Interviewer: The target is the phosphocarrier protein HPr from Rhodospirillales: MTIKKELEIINQRGLHARAASKLVDVVKKYKSRVTVSKSGQKVTGNSILGLMMLAAGFGDKVIFEVTGEDEQESFEAIKILINNRFDEE

The starting nanobody, numbered sequentially like the target, is: QVQLQESGGGLVQPGGSLRLSCAASGDTSNIHLRGWYRQSPGKQRELVATIFIDGETLHVYSVKGRFTISRENAKNAWYLQMNSLKPEDTGVYYCHAFFPSGGRSWGQGTQVTVSS

Structure prediction before any mutation:
Amino acid sequence: MTIKKELEIINQRGLHARAASKLVDVVKKYKSRVTVSKSGQKVTGNSILGLMMLAAGFGDKVIFEVTGEDEQESFEAIKILINNRFDEE
Amino acid sequence: QVQLQESGGGLVQPGGSLRLSCAASGDTSNIHLRGWYRQSPGKQRELVATIFIDGETLHVYSVKGRFTISRENAKNAWYLQMNSLKPEDTGVYYCHAFFPSGGRSWGQGTQVTVSS
Repeated sequence: MTIKKELEIINQRGLHARAASKLVDVVKKYKSRVTVSKSGQKVTGNSILGLMMLAAGFGDKVIFEVTGEDEQESFEAIKILINNRFDEE
Repeated sequence: QVQLQESGGGLVQPGGSLRLSCAASGDTSNIHLRGWYRQSPGKQRELVATIFIDGETLHVYSVKGRFTISRENAKNAWYLQMNSLKPEDTGVYYCHAFFPSGGRSWGQGTQVTVSS
């Protein structure tokens, strides 16, 4: 089974290097595979450079696809991080 | 194979505090994730906080700064300190354990009611 959900980037600096690093740290705590998409581009959720290449800024919508035994737990953690504005504000 | 038992719930006035405890018994050496979920009336169960093996924590935005998850490895226990409680925190709180094999354990739930 796969979770596929859209989340909005709400930190002012968007998915820059520090935010991407924090997202990768969260993704790596879980066994599920994460794919992140914006505007037709797909990247793996465990690549800081990949995530930065999405150029996702404040207000941008990004699709998360999460697949694995802990997909529910992984997605909920990702949602928490994003809604906490990557702990930047 | 792991059994979880919550304690510490109850009735409290707005602004008050409660400390929830989760005691784990059985083969606790394999727990990968430790957490707290809650279910408010009319809503689905939601993650409140989790503590990872390395000690890092995550808290849902609505409780950040008010709730703190912690653990005590010697007692196979983890806790949720709930401060500055609000009526919207009312619900049944469940401790949660996730295993490397993909299995999950849940406690039976403890009621938290925040009401004047």

Designer: Every structure and binding effect here is computed rather than measured.

Interviewer: If the binder carried Thr50→Ile and Phe98→Trp, would binding get stronger?

Designer: No, it is predicted to weaken sharply. In the parent sequence, Thr50 in CDR2 only grazes target Tyr30, while Phe98 in CDR3 rests against target Glu69, Asp70 and Glu73. The variant has no reliable pose. Both replacements are larger and may crowd the interface, but neither is tested alone.

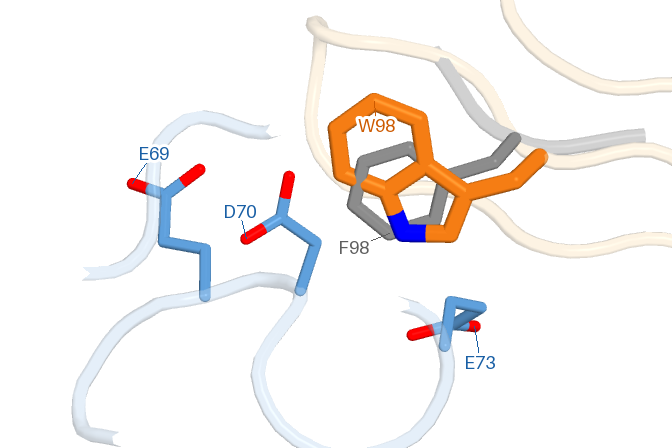
Phe98→Trp beside target Glu69, Asp70 and Glu73, with the old side chain gray, the new one orange and target residues blue. These views use one predicted model apiece and draw its polar contacts as dashes; the text follows the consensus of the predictions, so the two can differ.

Interviewer: Would Asp54→Gln with Leu58→Lys be worth keeping?

Designer: No, predicted binding declines steeply, and the pose becomes uncertain. In the parent's CDR2, Asp54 forms a salt bridge with target Lys29, and Leu58 lies against target Ala77 and Ile80. Neutralising the first or putting a charge on that nonpolar patch could each be costly.

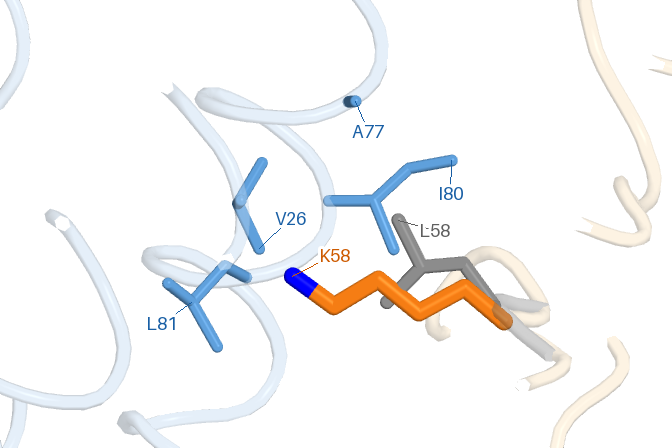
Leu58→Lys laid onto the parent's pose, near target Val26, Ala77, Ile80 and Leu81.

Interviewer: True or false: Phe52→Arg with Arg104→Asn strengthens binding.

Designer: False; modelled binding is much weaker, with no dependable pose. Phe52 in CDR2 ordinarily leans on target Lys29 and Tyr30, where arginine might be repelled by the lysine. Arg104 in CDR3 pairs with target Glu73 and hydrogen-bonds to the backbone of Glu69, and asparagine lacks its charge and reach.

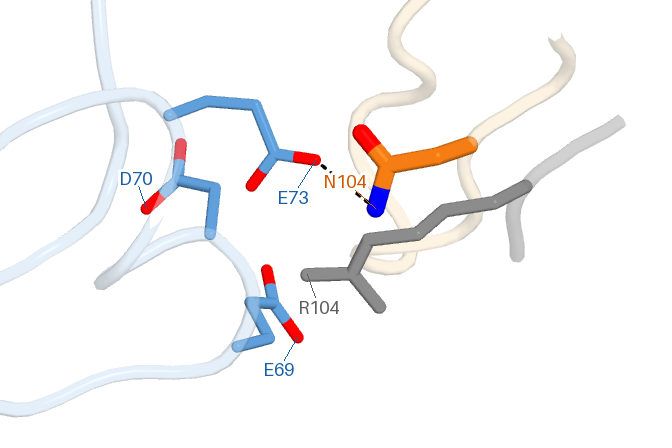
Arg104→Asn near target Glu69, Asp70 and Glu73.

Interviewer: Should His32→Lys be considered a gain-of-binding variant?

Designer: No, it is predicted to lose binding. His32 in CDR1 hydrogen-bonds to the backbone of target Lys29, whereas the variant cannot be placed with confidence. A positive charge may be unwelcome near target Lys29 and Lys31.

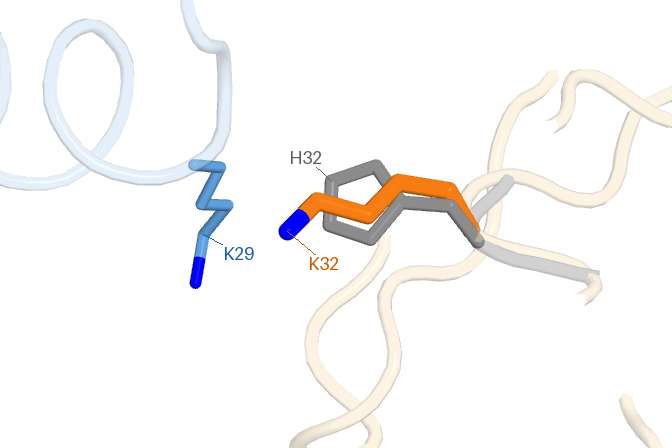
His32→Lys beside target Lys29.

Interviewer: Characterise the binding outcome of His59→Phe with Phe98→Asn.

Designer: Impaired binding is predicted, and the pose is unresolved. His59 in CDR2 bonds to target Asn84 through its backbone, which phenylalanine could also do in principle. Asn98 gives up the broad ring that covers target Glu69, Asp70 and Glu73. Either substitution could be responsible.

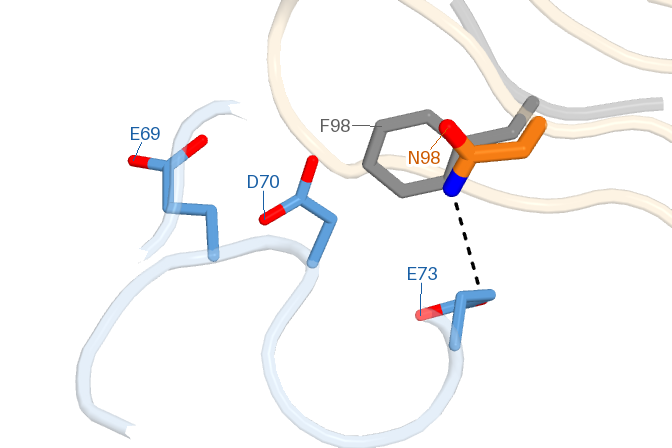
Phe98→Asn near target Glu69, Asp70 and Glu73.

Interviewer: How does the variant with His32→Ser, Leu33→Tyr and Ser101→Glu compare with the parent sequence?

Designer: It far outperforms it in predicted affinity and becomes the new parent. Tyr33 in CDR1 keeps leucine's contacts with target Tyr30 and Glu73, and also reaches Asp70, adding packing and a hydrogen bond. Ser32 gives up the bond to target Lys29, and Glu101 in CDR3 makes no lasting contact where serine brushed Glu69. The tyrosine is the likeliest contributor, though it is not isolated.

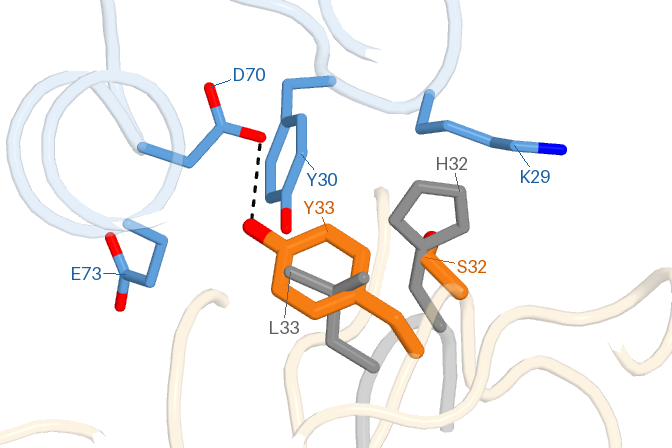
Leu33→Tyr and His32→Ser with target Lys29, Tyr30, Asp70 and Glu73.

Interviewer: If the binder carried Phe52→Leu, Phe98→Gly and Arg104→Glu, would binding get stronger?

Designer: No, it is expected to weaken greatly, and no convincing pose emerges. The substitutions remove the ring against target Lys29 and Tyr30, remove the ring over Glu69, Asp70 and Glu73, and swap Glu73's positive partner for a like charge. Any of these might hurt.

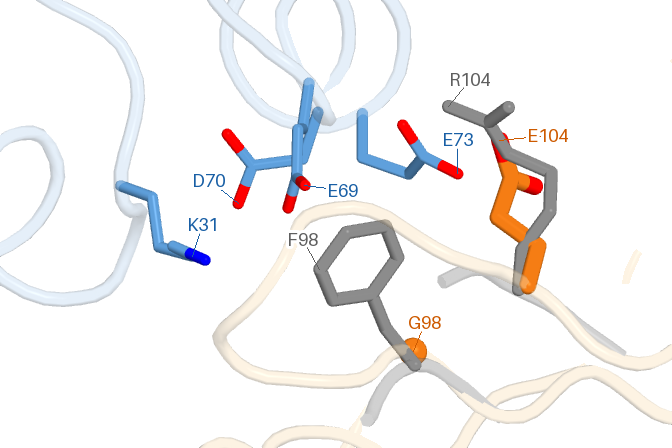
Arg104→Glu and Phe98→Gly laid onto the parent's pose, near target Lys31, Glu69, Asp70 and Glu73.

Interviewer: Would Phe98→Glu with Arg104→His be worth adopting?

Designer: No, computed binding declines heavily, without a trustworthy pose. Both positions face the target's acidic cluster of Glu69, Asp70 and Glu73. Glutamate probably brings repulsion where the ring sat, and the shorter, mostly neutral histidine is a poor substitute in a salt bridge.

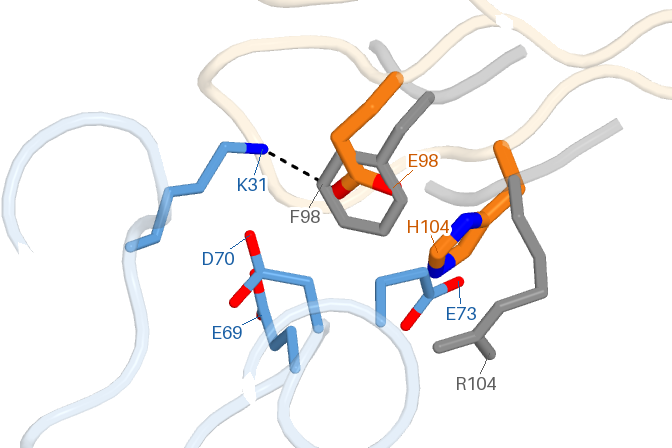
Phe98→Glu and Arg104→His near target Lys31, Glu69, Asp70 and Glu73.

Interviewer: True or false: Leu58→Phe strengthens binding.

Designer: False; predicted binding gets much weaker. Leu58 touches target Ala77 in this parent, and with phenylalanine the pose is no longer well defined. Both are hydrophobic, so I infer that the ring is too bulky or rigid for this spot.

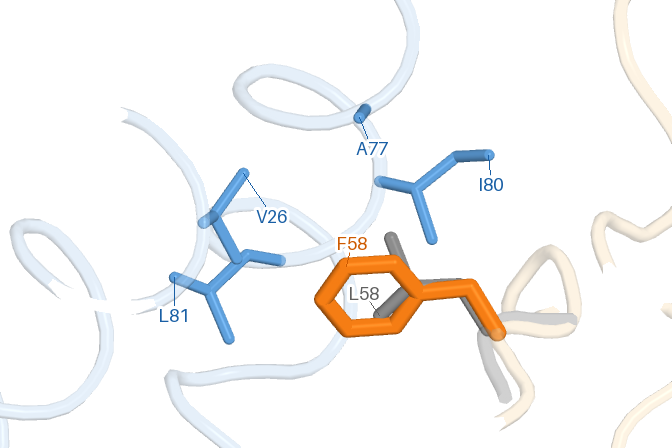
Leu58→Phe near target Val26, Ala77, Ile80 and Leu81.

Interviewer: Is His59→Asp a gain-of-binding variant?

Designer: No, the prediction is a large loss. Asp59 keeps the backbone hydrogen bond to target Asn84, and binder Leu58 even gains contact with target Ile80. The contacts do not explain this result.

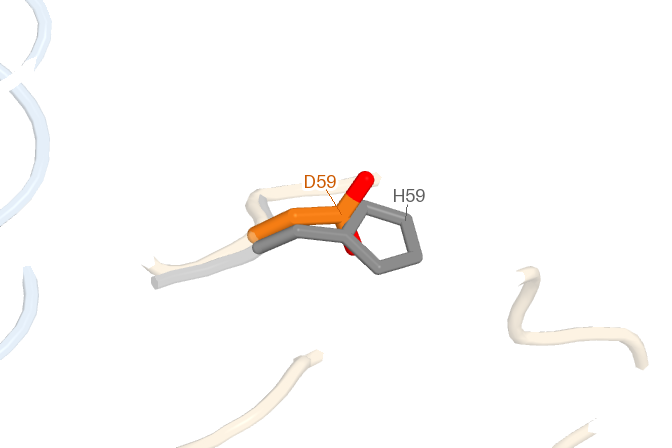
His59→Asp, with no target residue close enough to be drawn.

Interviewer: Characterise the outcome of Tyr33→Lys, Phe52→Leu and Leu58→Phe together.

Designer: Severely impaired binding is predicted, with no settled pose. The parent's two rings against target Tyr30 are gone, including the tyrosine that bonds to Asp70. Phe58, in place of the leucine on target Ala77, already does badly alone, so this round says little about the other two.

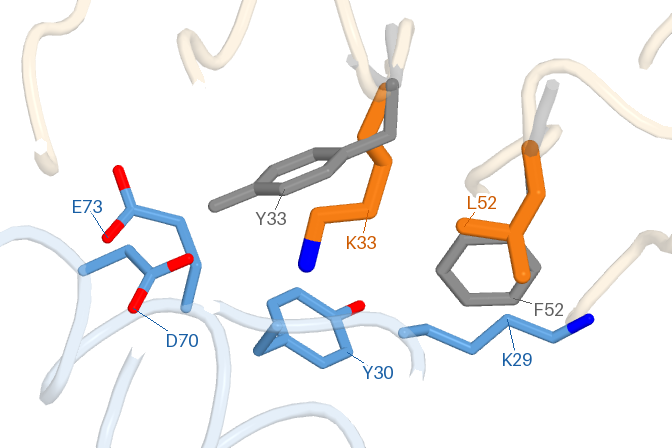
Tyr33→Lys and Phe52→Leu laid onto the parent's pose, near target Lys29, Tyr30, Asp70 and Glu73.

Interviewer: How does Pro100→Arg compare with the parent sequence?

Designer: It outperforms it in modelled affinity and is carried forward. Position 100 in CDR3 keeps its backbone hydrogen bond to target Lys31, and binder Gly103 gains one to target Glu69. The arginine side chain shows no contact of its own, so releasing proline's constraint may let the loop settle better.

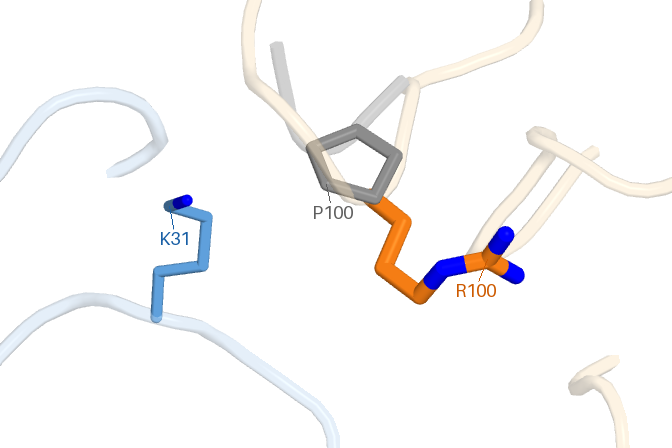
Pro100→Arg beside target Lys31.

Interviewer: Would Asp54→Asn with Arg104→His make binding stronger?

Designer: No, it is predicted to weaken greatly. The salt bridges to target Lys29 and Glu73 both disappear, although His104 still bonds to the backbone of Glu69 and touches Asp70. Binder Phe98 gains contact with target Lys31, but Leu47 leaves target Ile80, and His59 and Tyr61 leave Asn84. Losing the charge pairs may shift the whole nanobody.

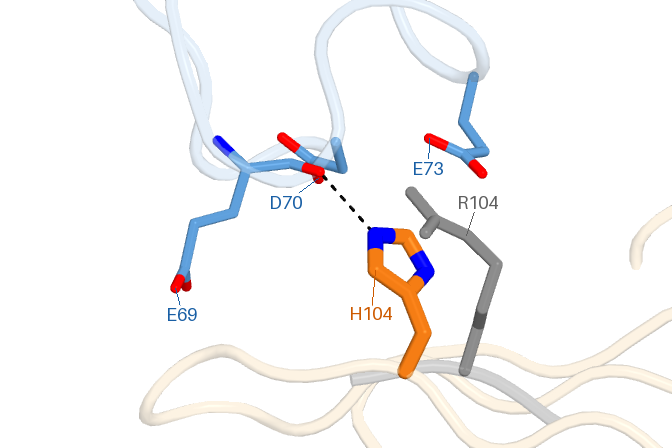
Arg104→His near target Glu69, Asp70 and Glu73.

Interviewer: Would Phe52→Tyr with Glu56→Met be worth keeping?

Designer: Yes, predicted binding improves, and this becomes the parent sequence. Tyr52 keeps the ring against target Lys29 and Tyr30 and adds a hydrogen bond to Tyr30. Met56 in CDR2 trades a salt bridge with Lys29 for packing, plausibly along the lysine's hydrocarbon stem, while Asp54 still pairs with its charge. Their separate shares are unknown.

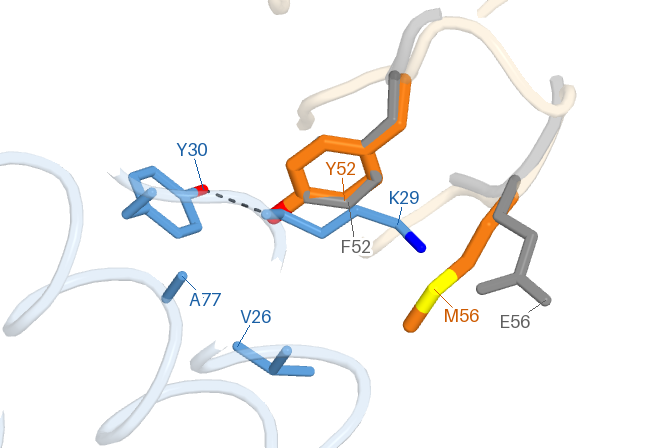
Phe52→Tyr and Glu56→Met with target Val26, Lys29, Tyr30 and Ala77.

Interviewer: True or false: Tyr33→Leu with Tyr52→Phe strengthens binding.

Designer: False; computed binding gets weaker. Both reversions preserve their packing, but the hydrogen bonds to target Asp70 and Tyr30 vanish. That suggests at least one of the two hydroxyls matters.

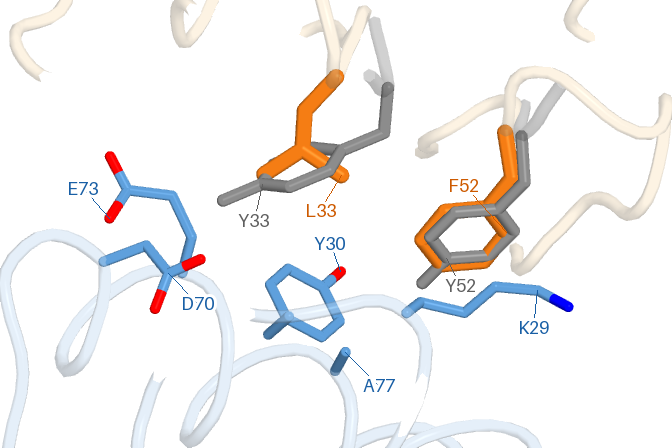
Tyr33→Leu and Tyr52→Phe with target Lys29, Tyr30, Asp70, Glu73 and Ala77.

Interviewer: Should Arg104→Lys be considered a gain-of-binding variant?

Designer: No, it is predicted to be neutral, so arginine stays. Lysine retains the salt bridge with target Glu73 and drops the bond to the backbone of Glu69. The positive charge appears to count for more than that hydrogen bond.

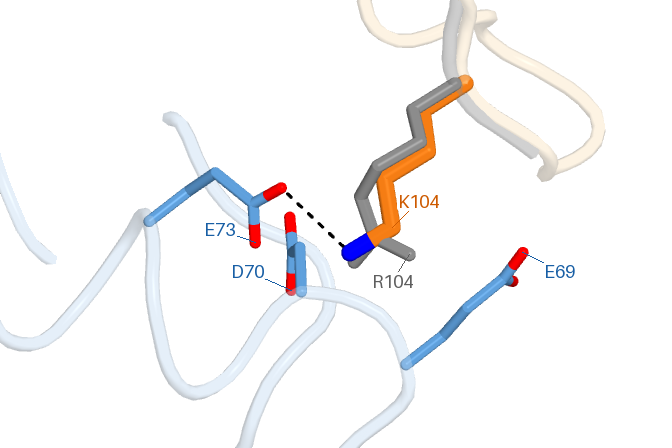
Arg104→Lys near target Glu69, Asp70 and Glu73.

Interviewer: Characterise the binding outcome of Leu58→Gly.

Designer: Impaired binding is expected. Glycine cannot reach target Ala77, and binder Lys64 in the framework also loses its packing against target Asn84. Given the phenylalanine result, this position seems to need a side chain of intermediate size.

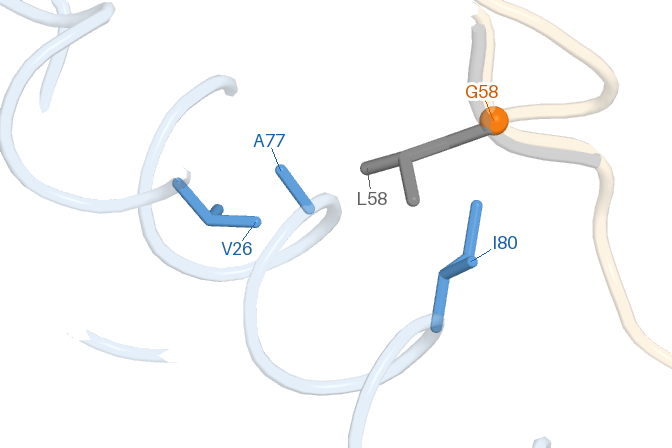
Leu58→Gly near target Val26, Ala77 and Ile80.

Interviewer: How does Leu58→Ile with Arg100→Glu compare with the parent sequence?

Designer: It matches it closely in predicted affinity, so the parent stays. Ile58 keeps target Ala77 and adds Ile80, while Glu100 preserves the backbone bond to target Lys31. Unless the effects cancel, position 58 accepts a similarly sized aliphatic residue and charge matters little at 100.

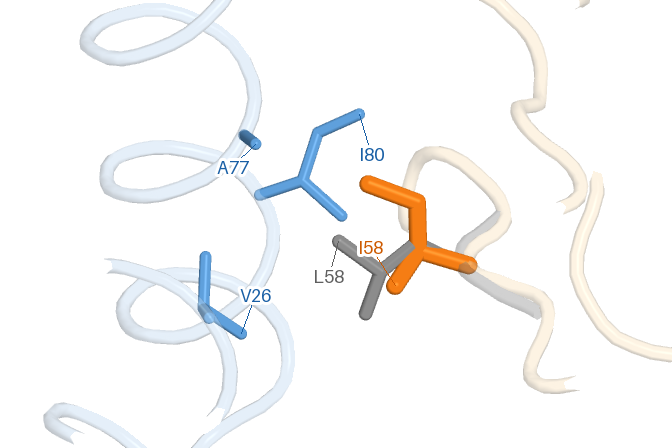
Leu58→Ile near target Val26, Ala77 and Ile80.

Interviewer: Which design comes out best overall?

Designer: The one carrying His32→Ser, Leu33→Tyr, Phe52→Tyr, Glu56→Met, Pro100→Arg and Ser101→Glu. Its predicted binding is far better than the starting design's, and its interface is modelled with confidence.

Its sequence is: QVQLQESGGGLVQPGGSLRLSCAASGDTSNISYRGWYRQSPGKQRELVATIYIDGMTLHVYSVKGRFTISRENAKNAWYLQMNSLKPEDTGVYYCHAFFREGGRSWGQGTQVTVSS

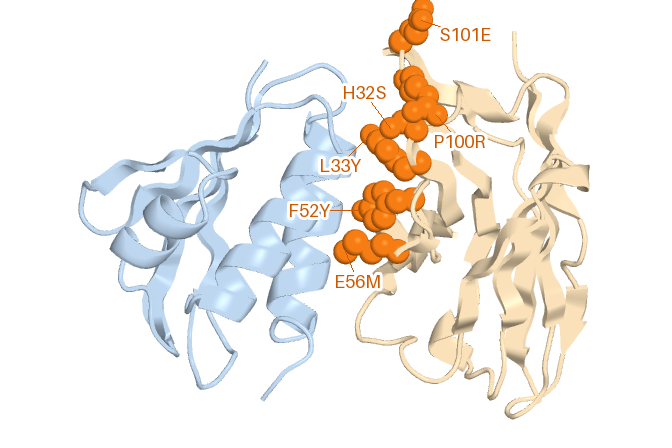
The whole final complex, with the target pale blue, the binder pale orange and side chains that differ from the start as orange spheres.

Interviewer: What does this target want from a binder?

Designer: Around target Lys29, Tyr30 and Asp70, the predictions favor tyrosines at binder positions 33 and 52, which both pack and hydrogen-bond, along with an acid at 54 and methionine at 56. Facing target Glu69, Asp70 and Glu73, they favor arginine or lysine at 104, with Phe98 retained, although 98 is never changed alone. Position 100 works through its backbone and appears better without proline. On target Ala77 and Ile80, leucine or isoleucine suits binder position 58.

The untested binder contacts also persist in the model: His96 with target Glu73, Leu47 and Val60 with Ile80, Tyr61 with Asn84, and Lys64 with Asp87. The predictions argue against lysine at 32, aspartate at 59, and phenylalanine or glycine at 58. On the evidence of combined substitutions, they also discourage removing the charges at 54 and 104 or pointing an acid at the target's acidic cluster.